Scientist: The target is a dinitrogenase iron-molybdenum cofactor biosynthesis domain-containing protein from Desulfurobacteriaceae, possibly just one domain: MKIAVPVTEDKRETEVTEFGRAPFFAIIEENNVRFVKNPGSEASSGAGVKASQFIINEGVEKVILKKPAGPHASSALEQAGIKVEIREGLKTLNEIF

The starting binder is an antibody Fv: VH: QVQLQQSGPRLVRPSQTLSLTCAISGDSISARLSIWSWIRQSPSRGLEWLGRTVYGTSWKNYYAVSVKSRITVNPDTSRNQFTLQLNSVTPEDTALYYCARSNLRLSFFGGLYYWGQGTLVTVSS VL: QSALTQPASVSGSPGQSITISCTGTSSDIGDADLVSWYQQHPDKAPKVLLYDVSKRPSGVSSRFSGSKSGNTASLTISGLQAEDQADYHCSSSASPDDLVFGGGTKLTVL

A model of the two together, with the target as the first chain:
């Protein structure tokens, strides 16, 4: 299962942040992690839409978030069949392992 | 090459159900990340999106608020087609009806890339 | 009423550039890049020219370009040709589950 997590830095010790404007996504497959820049992070408008389009095109199957994404992003993820798991209190990427 | 071929009656009486079919060739209706839409066009209202059915991992339907209480869009994977049903029609539902396809990988929210030929439906006694 | 406002008509001469506007609210246009443009010749289905404000599908002429400023999206047609005479429609998401169209613009090439 390919999982995406919005994160602040491109390292394993990174903090989790909000979906649309996160600087990076951590892409997790089994126990392997890679980091990719989020095209939404520096968008002048439509950050959540750009982030969700990227996640869809990356073939992600699940997103783990600390809080719900914005309405357009949430709708796009739902319609693409991407599972959204909300973990309130989630602070760091390491907590997912 | 993807093609959309429409069929259905051109005259419907008030209070009846308008039913249209859009048959797909060149691809599967259940192709992943495909969006299948119905749009209508009239002189008074222009183009009006009515609803869609979307295949991600399961079928999900989304309808315009103006028709949400009366509309159903159904995929039929065995016939590689999708249908529009609009209940309780009035003369205000007289329009040229189109089916259309878009793709979540290109643009989720507005790129209707393939259109059917259109079906003029008249609602009158 | 249409949620998106377009001029009813515009005109231009061959070789000129023209711009068609599409104005909505911040939730329709300003906050997101979800505008598409369609060309429709008489008795034909609409054809997509642009999506996501400015992205052009394969096979669409580079004479068609798009932009957005504030709550207004714009379609620009450069090097106007007789075949460009048609109706032009904008669309956007009014809410994440909906799609709305502008009232349409009739372009006349003189």
């Amino acid at each position: 299962m390919k999982i995406a997590v919005p994160v602040t830095e491109d390292k394993r010790e990174t903090e989790v942040t909000e979906f649309g404007r996160a600087p990076f996504f951590a892409i997790i497959e089994e126990n392997n992690v890679r980091f990719v820049k989020n095209p939404g992070s520096e968008a002048s408008s439509g950050a959540g839409v750009k982030a969700s389009q990227f996640i869809i095109n990356e073939g992600v199957e699940k997103v783990i978030l600390k809080k719900p994404a914005g309405p357009h992003a949430s709708s796009a993820l739902e319609q693409a069949g991407i599972k959204v798991e909300i973990r309130e209190g989630l602070k760091t990427l390491n907590e997912i392992f | 090459q993807v093609q959309l071929q429409q069929s259905g009656p051109r005259l419907v009486r008030p209070s009846q159900t308008l039913s249209l079919t859009c048959a797909i060739s060149g691809d599967s209706i259940s192709a992943r990340l495909s969006i299948w839409s119905w749009i209508r066009q009239s002189p008074s209202r222009g183009l009006e999106w009515l609803g869609r059915t979307v295949y991600g991992t399961s079928w999900k339907n989304y309808y315009a608020v103006s028709v949400k209480s009366r509309i159903t869009v159904n995929p039929d994977t065995s016939r590689n087609q999708f249908t529009l049903q609009l209940n309780s029609v009035t003369p205000e539902d007289t329009a040229l009806y189109y089916c259309a396809r878009s793709n979540l990988r290109l643009s989720f929210f507005g790129g209707l890339y393939y259109w059917g030929q259109g079906t003029l439906v008249t609602v009158s006694s | 009423q249409s949620a998106l406002t377009q001029p009813a008509s515009v005109s231009g001469s061959p070789g000129q550039s023209i711009t068609i506007s599409c104005t909505g609210t911040s939730s329709d246009i300003g906050d997101a890049d979800l505008v598409s443009w369609y060309q429709q010749h008489p008795d034909k289905a609409p054809k997509v020219l642009l999506y996501d404000v400015s992205k052009r599908p394969s096979g669409v002429s580079s004479r068609f370009s798009g932009s957005k400023s504030g709550n207004t999206a714009s379609l620009t047609i450069s090097g106007l040709q007789a075949e460009d005479q048609a109706d032009y429609h904008c669309s956007s998401s009014a809410s994440p589950d909906d799609l709305v169209f502008g009232g349409g613009t009739k372009l006349t090439v003189l």

Where do they meet?

Colleague: Mostly on the target's helices, at V49, K50, Q53, I56 and N57 and along the stretch from P71 to A80, with loop residues S45, G46 and G81 alongside. All structures and binding effects here are predicted, not measured. Antibody residues are called heavy or light and numbered sequentially along each chain.

Scientist: With the starting design as the current lead, what does heavy L33A + light D31T do?

Colleague: Heavy L33 rests against target I56 and A80, while light D31 forms a backbone-to-backbone hydrogen bond with target G46. The mutant is predicted to be damaging. Threonine keeps that bond, but alanine has no steady contact. Lost hydrophobic packing is the likely cost, despite new polar interactions from heavy K60 and R105, though neither replacement is tested alone.

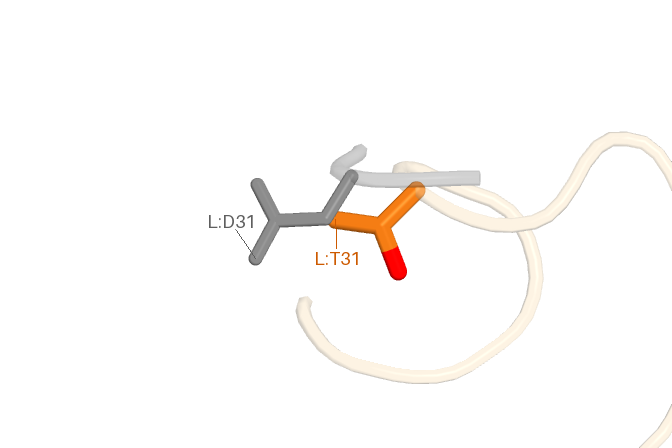
Light D31T, old side chain gray and new orange, with no target residue (blue in close-ups) near enough to draw. The close-ups each come from a single predicted structure, whose polar contacts are dashed; the text counts only contacts that most of the models share.

Scientist: What about heavy T57S + heavy L106N + heavy F108D + light P96H?

Colleague: Heavy T57 grazes target A80 and G81, and heavy L106 grazes target Q53. Heavy F108 lies against target A76 and Q79. Light P96 meets target P71 and H72, its backbone bonding to target S75. This combination is expected to reduce affinity sharply. Aspartate loses the ring's packing, histidine loses the backbone bond, and heavy L104 no longer bonds to target Q53. A charge on a partly nonpolar surface may contribute, but the effects cannot be separated.

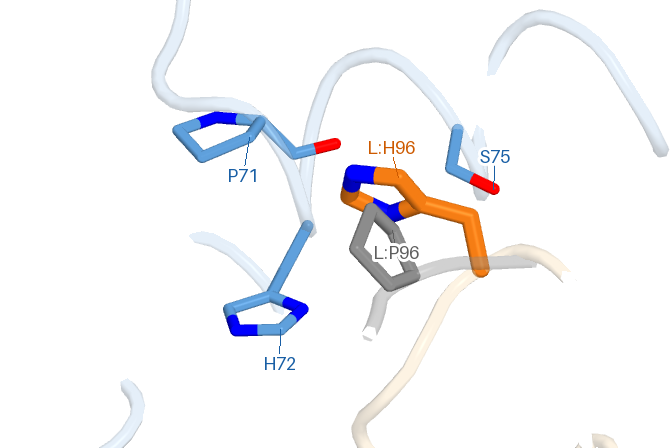
Light P96H with target P71, H72 and S75.

Scientist: And heavy G56Q alone?

Colleague: The glycine just brushes target Q79, A80 and G81. Replacing it is predicted to be severely damaging. Glutamine bonds to the backbone of target A80 and touches target G81, but heavy L33, V54 and K60 lose their packing along target E78 to A80. The added bulk probably pushes its neighbours out of position.

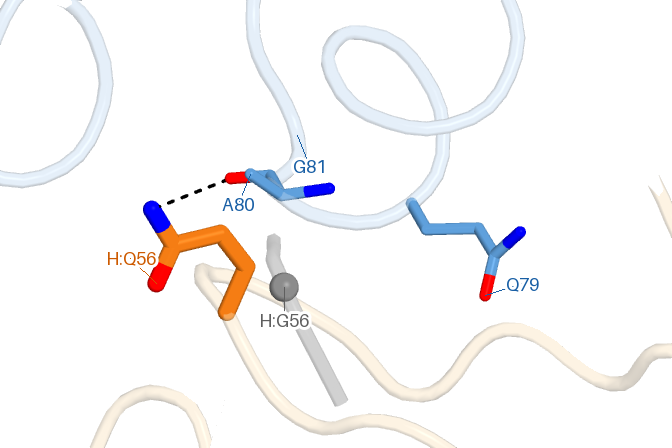
Heavy G56Q with target Q79, A80 and G81.

Scientist: How does heavy G56A + heavy L112F + light S54D + light L99A fare?

Colleague: Beyond that glycine's glancing contact, none of these residues steadily touches the target. The mutant is expected to reduce affinity. Alanine settles against target A80, and heavy K60 gains a salt bridge to target E78. Even a methyl group may crowd this spot, although the other replacements could act indirectly.

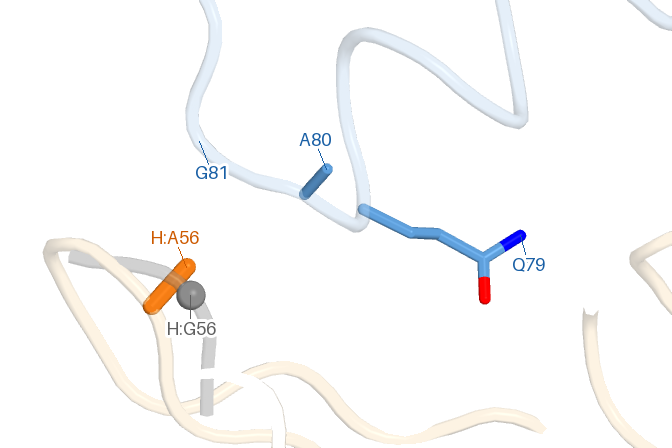
Heavy G56A beside target Q79, A80 and G81.

Scientist: What happens with light D33S?

Colleague: The aspartate hydrogen-bonds to target S45 and forms a salt bridge with target K50. Serine is predicted to be damaging. It makes no steady contact, presumably because it is shorter and lacks the charge that complements lysine. Extra packing by heavy F108 does not compensate.

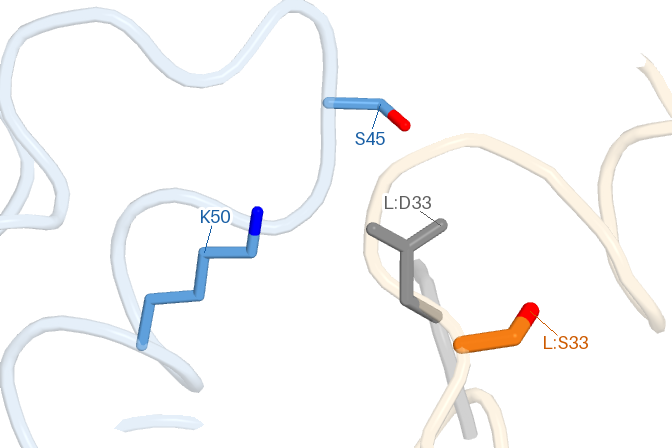
Light D33S with target S45 and K50.

Scientist: And light D31A?

Colleague: This aspartate uses its backbone to bond with target G46. The replacement is expected to enhance affinity, so the mutant becomes the current lead. Alanine only skims target H72, the backbone bond disappears, and light P96 loses its packing against that histidine. These contacts do not explain the gain. Perhaps it helps to remove a charge that has no partner on the target.

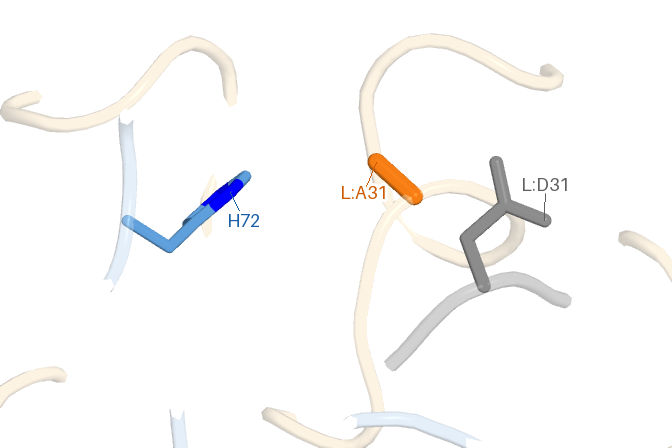
Light D31A beside target H72.

Scientist: What comes of heavy V54G + heavy R105E + light A31D + light A32L?

Colleague: Heavy V54 leans on target Q79, and the backbone of heavy R105 bonds to target Q53 and N57. Light A31 skims target H72, while light A32 sits against it. The set is predicted to be damaging. Glycine hardly reaches target Q79, glutamate loses the bond to target N57, and leucine keeps the histidine contact. Aspartate regains the bond to target G46 but reverses a favourable replacement, so several causes are plausible.

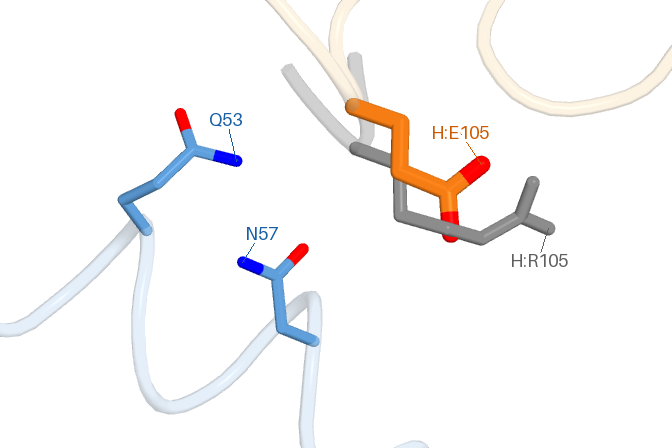
Heavy R105E with target Q53 and N57.

Scientist: How about heavy L104N + heavy L106T?

Colleague: Heavy L104 nestles against target Q79 and A80 and bonds through its backbone to target Q53, which heavy L106 grazes. The pair is expected to reduce affinity greatly. Threonine still grazes, but asparagine has no steady contact, and heavy R105 loses its backbone bonds too. The leucine at heavy 104 may hold this stretch of CDR-H3 in place.

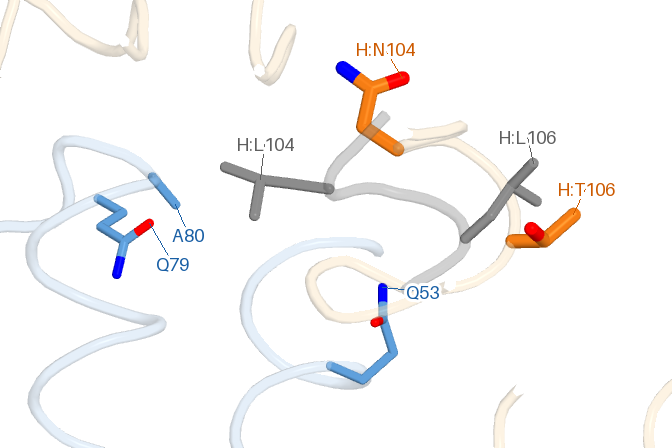
Heavy L104N + heavy L106T with target Q53, Q79 and A80.

Scientist: What does heavy T57I + heavy L112E do?

Colleague: In the current lead, heavy T57 rests on target G81, and heavy L112 has no lasting target contact. This mutant is predicted to be highly damaging. Isoleucine keeps the contact, glutamate adds none, and light D97 loses its bond to target S75. That hardly explains so large an effect. The new charge might disturb CDR-H3 or the pairing of the chains.

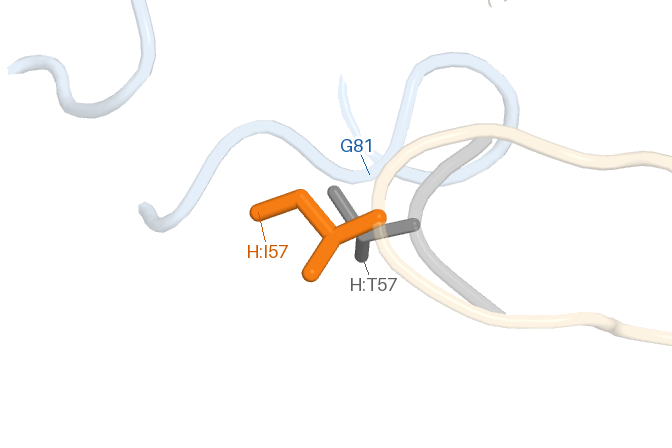
Heavy T57I beside target G81.

Scientist: And heavy R105K?

Colleague: The arginine bonds to target Q53 and N57 through its backbone. Lysine is predicted to be tolerated, with essentially no change, and the current lead stays. It keeps those bonds and adds packing against target N57. Preserving both backbone position and charge probably makes the swap neutral.

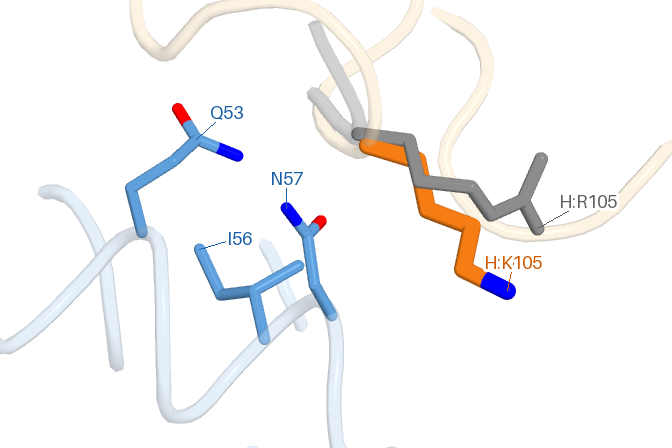
Heavy R105K with target Q53, I56 and N57.

Scientist: What about heavy V54T + light K55E?

Colleague: The valine presses against target Q79, while the lysine has no steady target contact. Together the replacements are expected to reduce affinity. Threonine only brushes target Q79, and glutamate finds no partner. Since threonine resembles valine in shape, its polarity may be the trouble, though the charge reversal could also matter.

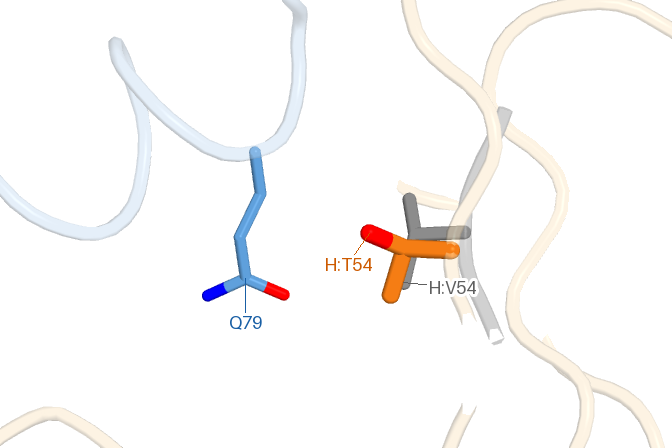
Heavy V54T beside target Q79.

Scientist: How does heavy R32Y fare?

Colleague: In the current lead, this arginine hydrogen-bonds to the backbone of target A80. Tyrosine is predicted to be damaging. It scarcely touches that residue, and heavy L33 loses contact with target I56. A flexible, positive donor probably suits a carbonyl at a helix end better than a rigid ring does.

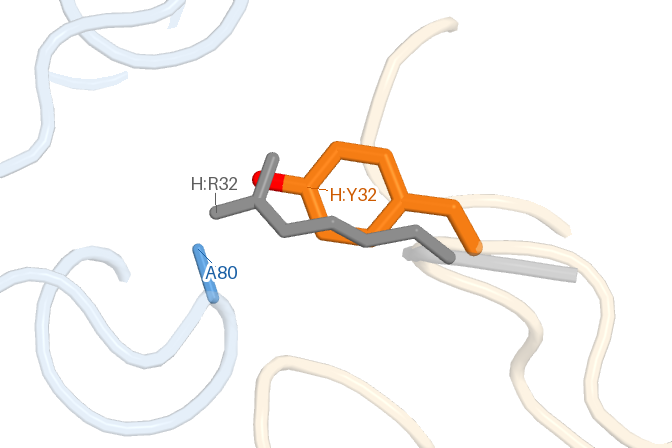
Heavy R32Y beside target A80.

Scientist: And heavy S102G + heavy F109L?

Colleague: The serine has no steady target contact, and the phenylalanine now only grazes target Q79. The pair is predicted to be advantageous and joins light D31A in the current lead. Neither new residue steadily touches the target, so contacts offer no explanation. Smaller side chains might let CDR-H3 settle more comfortably, but neither replacement can take the credit alone.

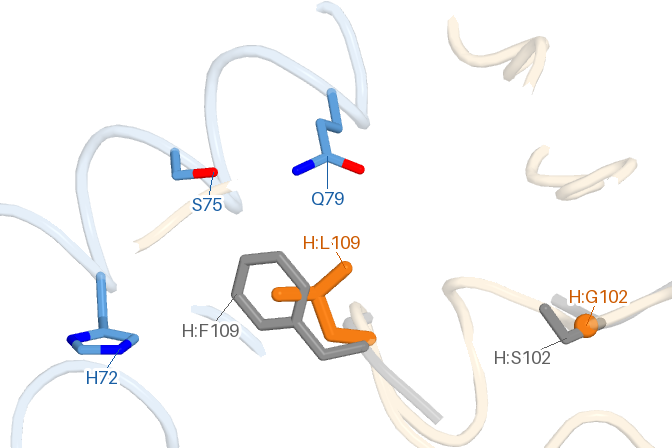
Heavy S102G + heavy F109L with target H72, S75 and Q79.

Scientist: What does heavy R105K do in this background?

Colleague: The arginine's backbone still bonds to target Q53 and N57. Affinity is expected to stay about the same, and the replacement is not kept. Lysine again preserves the bonds and leans on target N57, while heavy F108 loses contact with target H72. This fits a position that works mainly through its backbone.

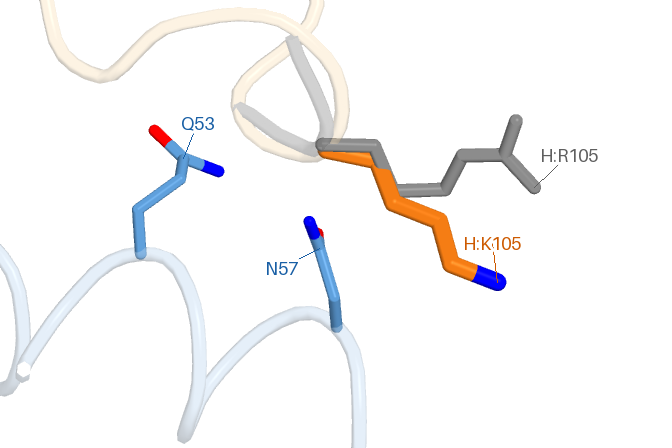
Heavy R105K with target Q53 and N57.

Scientist: And heavy L104K?

Colleague: The leucine lies against target Q79 and A80, its backbone bonded to target Q53. Lysine here is predicted to be very damaging. It touches target A80 and bonds to the backbone of target Q79, but both it and heavy R105 lose their hold on target Q53. As with asparagine, a polar side chain seems unable to seat the loop, despite new contacts elsewhere.

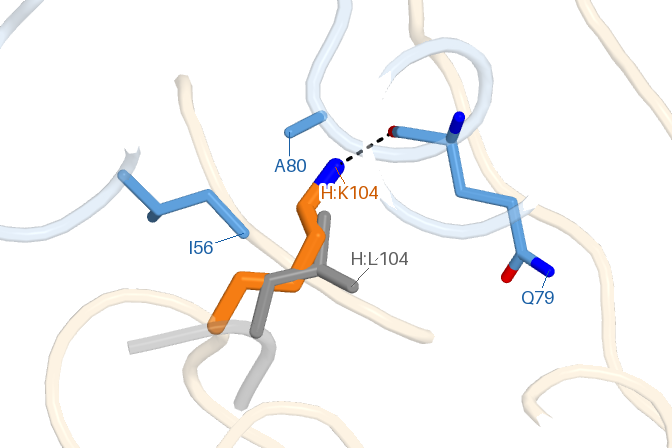
Heavy L104K with target I56, Q79 and A80.

Scientist: What happens with heavy V54Y + heavy G56N?

Colleague: The valine sits against target Q79, and the glycine skims target Q79 to G81. This mutant is expected to reduce affinity steeply. The complex cannot be modelled reliably, so its contacts are unknown. Crowding would fit the other replacements at heavy G56, but remains a guess.

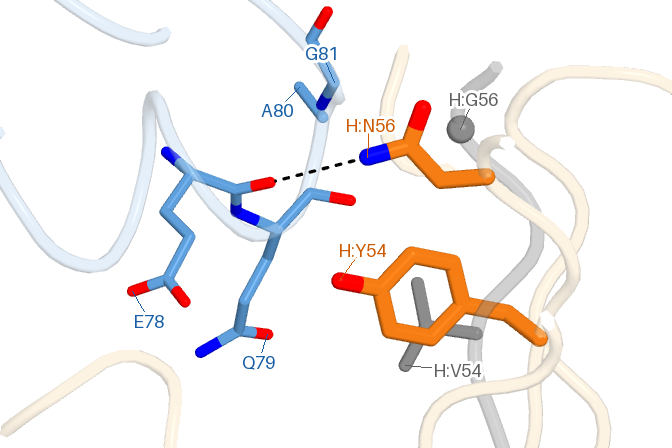
Heavy V54Y + heavy G56N with target E78, Q79, A80 and G81.

Scientist: How about heavy T57Q + light P96M?

Colleague: The threonine touches target G81. The proline rests on target P71 and bonds through its backbone to target S75. The pair is predicted to be damaging. Glutamine keeps its contact, while methionine spreads over target V49, H72 and S75, its backbone now bonding to target Q79. Heavy V54 and F108 lose packing, and light D33 loses its bond to target S45, suggesting that the new contacts come at the expense of the wider fit.

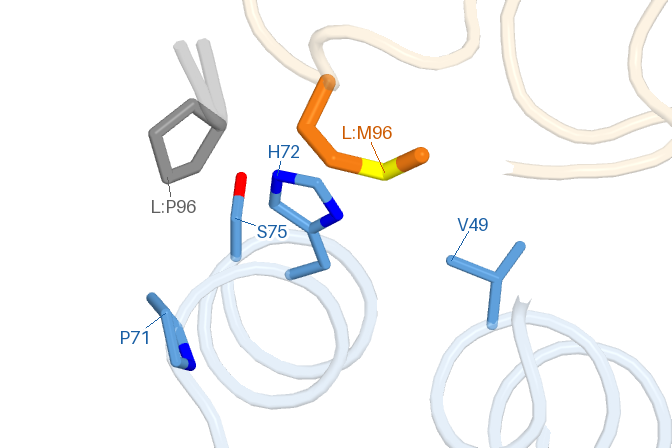
Light P96M with target V49, P71, H72 and S75.

Scientist: And heavy R105K + heavy Y113F + light A32I + light D97N?

Colleague: Heavy R105 makes its backbone bonds to target Q53 and N57, and heavy Y113 has no steady target contact. Light A32 meets target H72, and light D97 bonds to target S75. The combination is expected to enhance affinity and becomes the current lead. Those contacts all persist, while light A31 gains a backbone bond to target G46 and light K68 bonds to target S45. Isoleucine may seat CDR-L1 better, and asparagine keeps a bond without carrying a charge. Only the lysine has been tested alone, and it appears neutral.

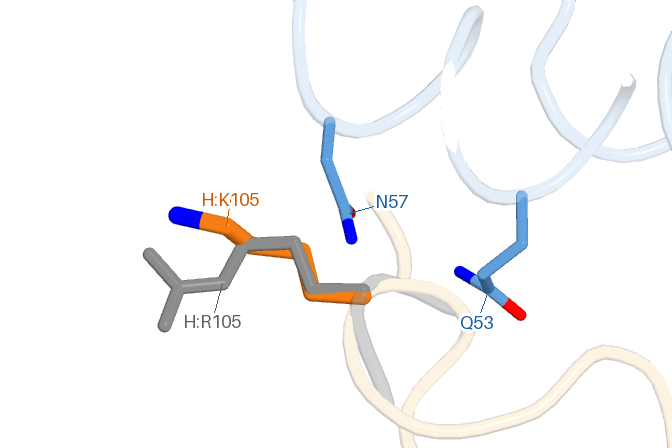
Heavy R105K beside target Q53 and N57.

Scientist: Which design is best overall?

Colleague: That one, carrying heavy S102G + heavy R105K + heavy F109L + heavy Y113F + light D31A + light A32I + light D97N. Together they are predicted to be strongly advantageous over the start, with a confidently modelled interface. Its sequence is: VH: QVQLQQSGPRLVRPSQTLSLTCAISGDSISARLSIWSWIRQSPSRGLEWLGRTVYGTSWKNYYAVSVKSRITVNPDTSRNQFTLQLNSVTPEDTALYYCARGNLKLSFLGGLFYWGQGTLVTVSS VL: QSALTQPASVSGSPGQSITISCTGTSSDIGAIDLVSWYQQHPDKAPKVLLYDVSKRPSGVSSRFSGSKSGNTASLTISGLQAEDQADYHCSSSASPNDLVFGGGTKLTVL

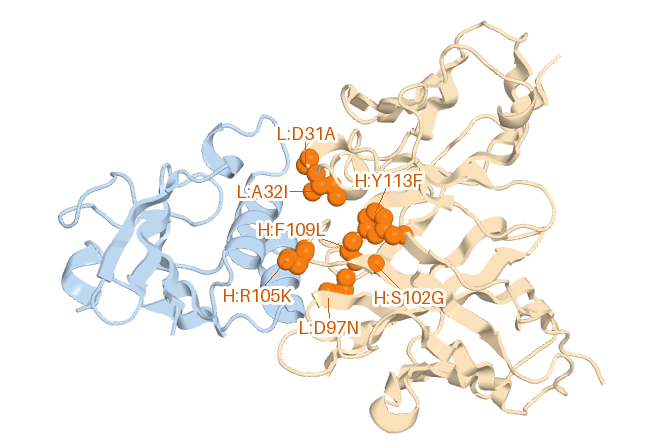
The whole final complex, target pale blue and binder pale orange, with side chains that differ from the start as orange spheres.

Scientist: So what does this target want from a binder?

Colleague: The predictions favour nonpolar side chains around target Q79 and A80. The clearest case is leucine at heavy 104, with support from combined replacements for heavy L33, V54 and F108. The backbone at heavy 104 and 105 should reach target Q53 and N57, with either arginine or lysine at heavy 105.

Around that centre, they favour charges with partners: light D33 for target K50 and S45, and heavy R32 for the backbone of target A80. They prefer glycine at heavy 56, alanine over aspartate at light 31 and, less certainly, proline at light 96. Light I32 against target H72, light N97 bonded to target S75, and the smaller heavy G102 and L109 are favoured only as parts of combinations.

The predictions argue against bulk at heavy 56, polar side chains at heavy 104 and, more tentatively, acidic ones at heavy 108 or 112. They also disfavour replacements that gain a local contact while displacing the interactions around it.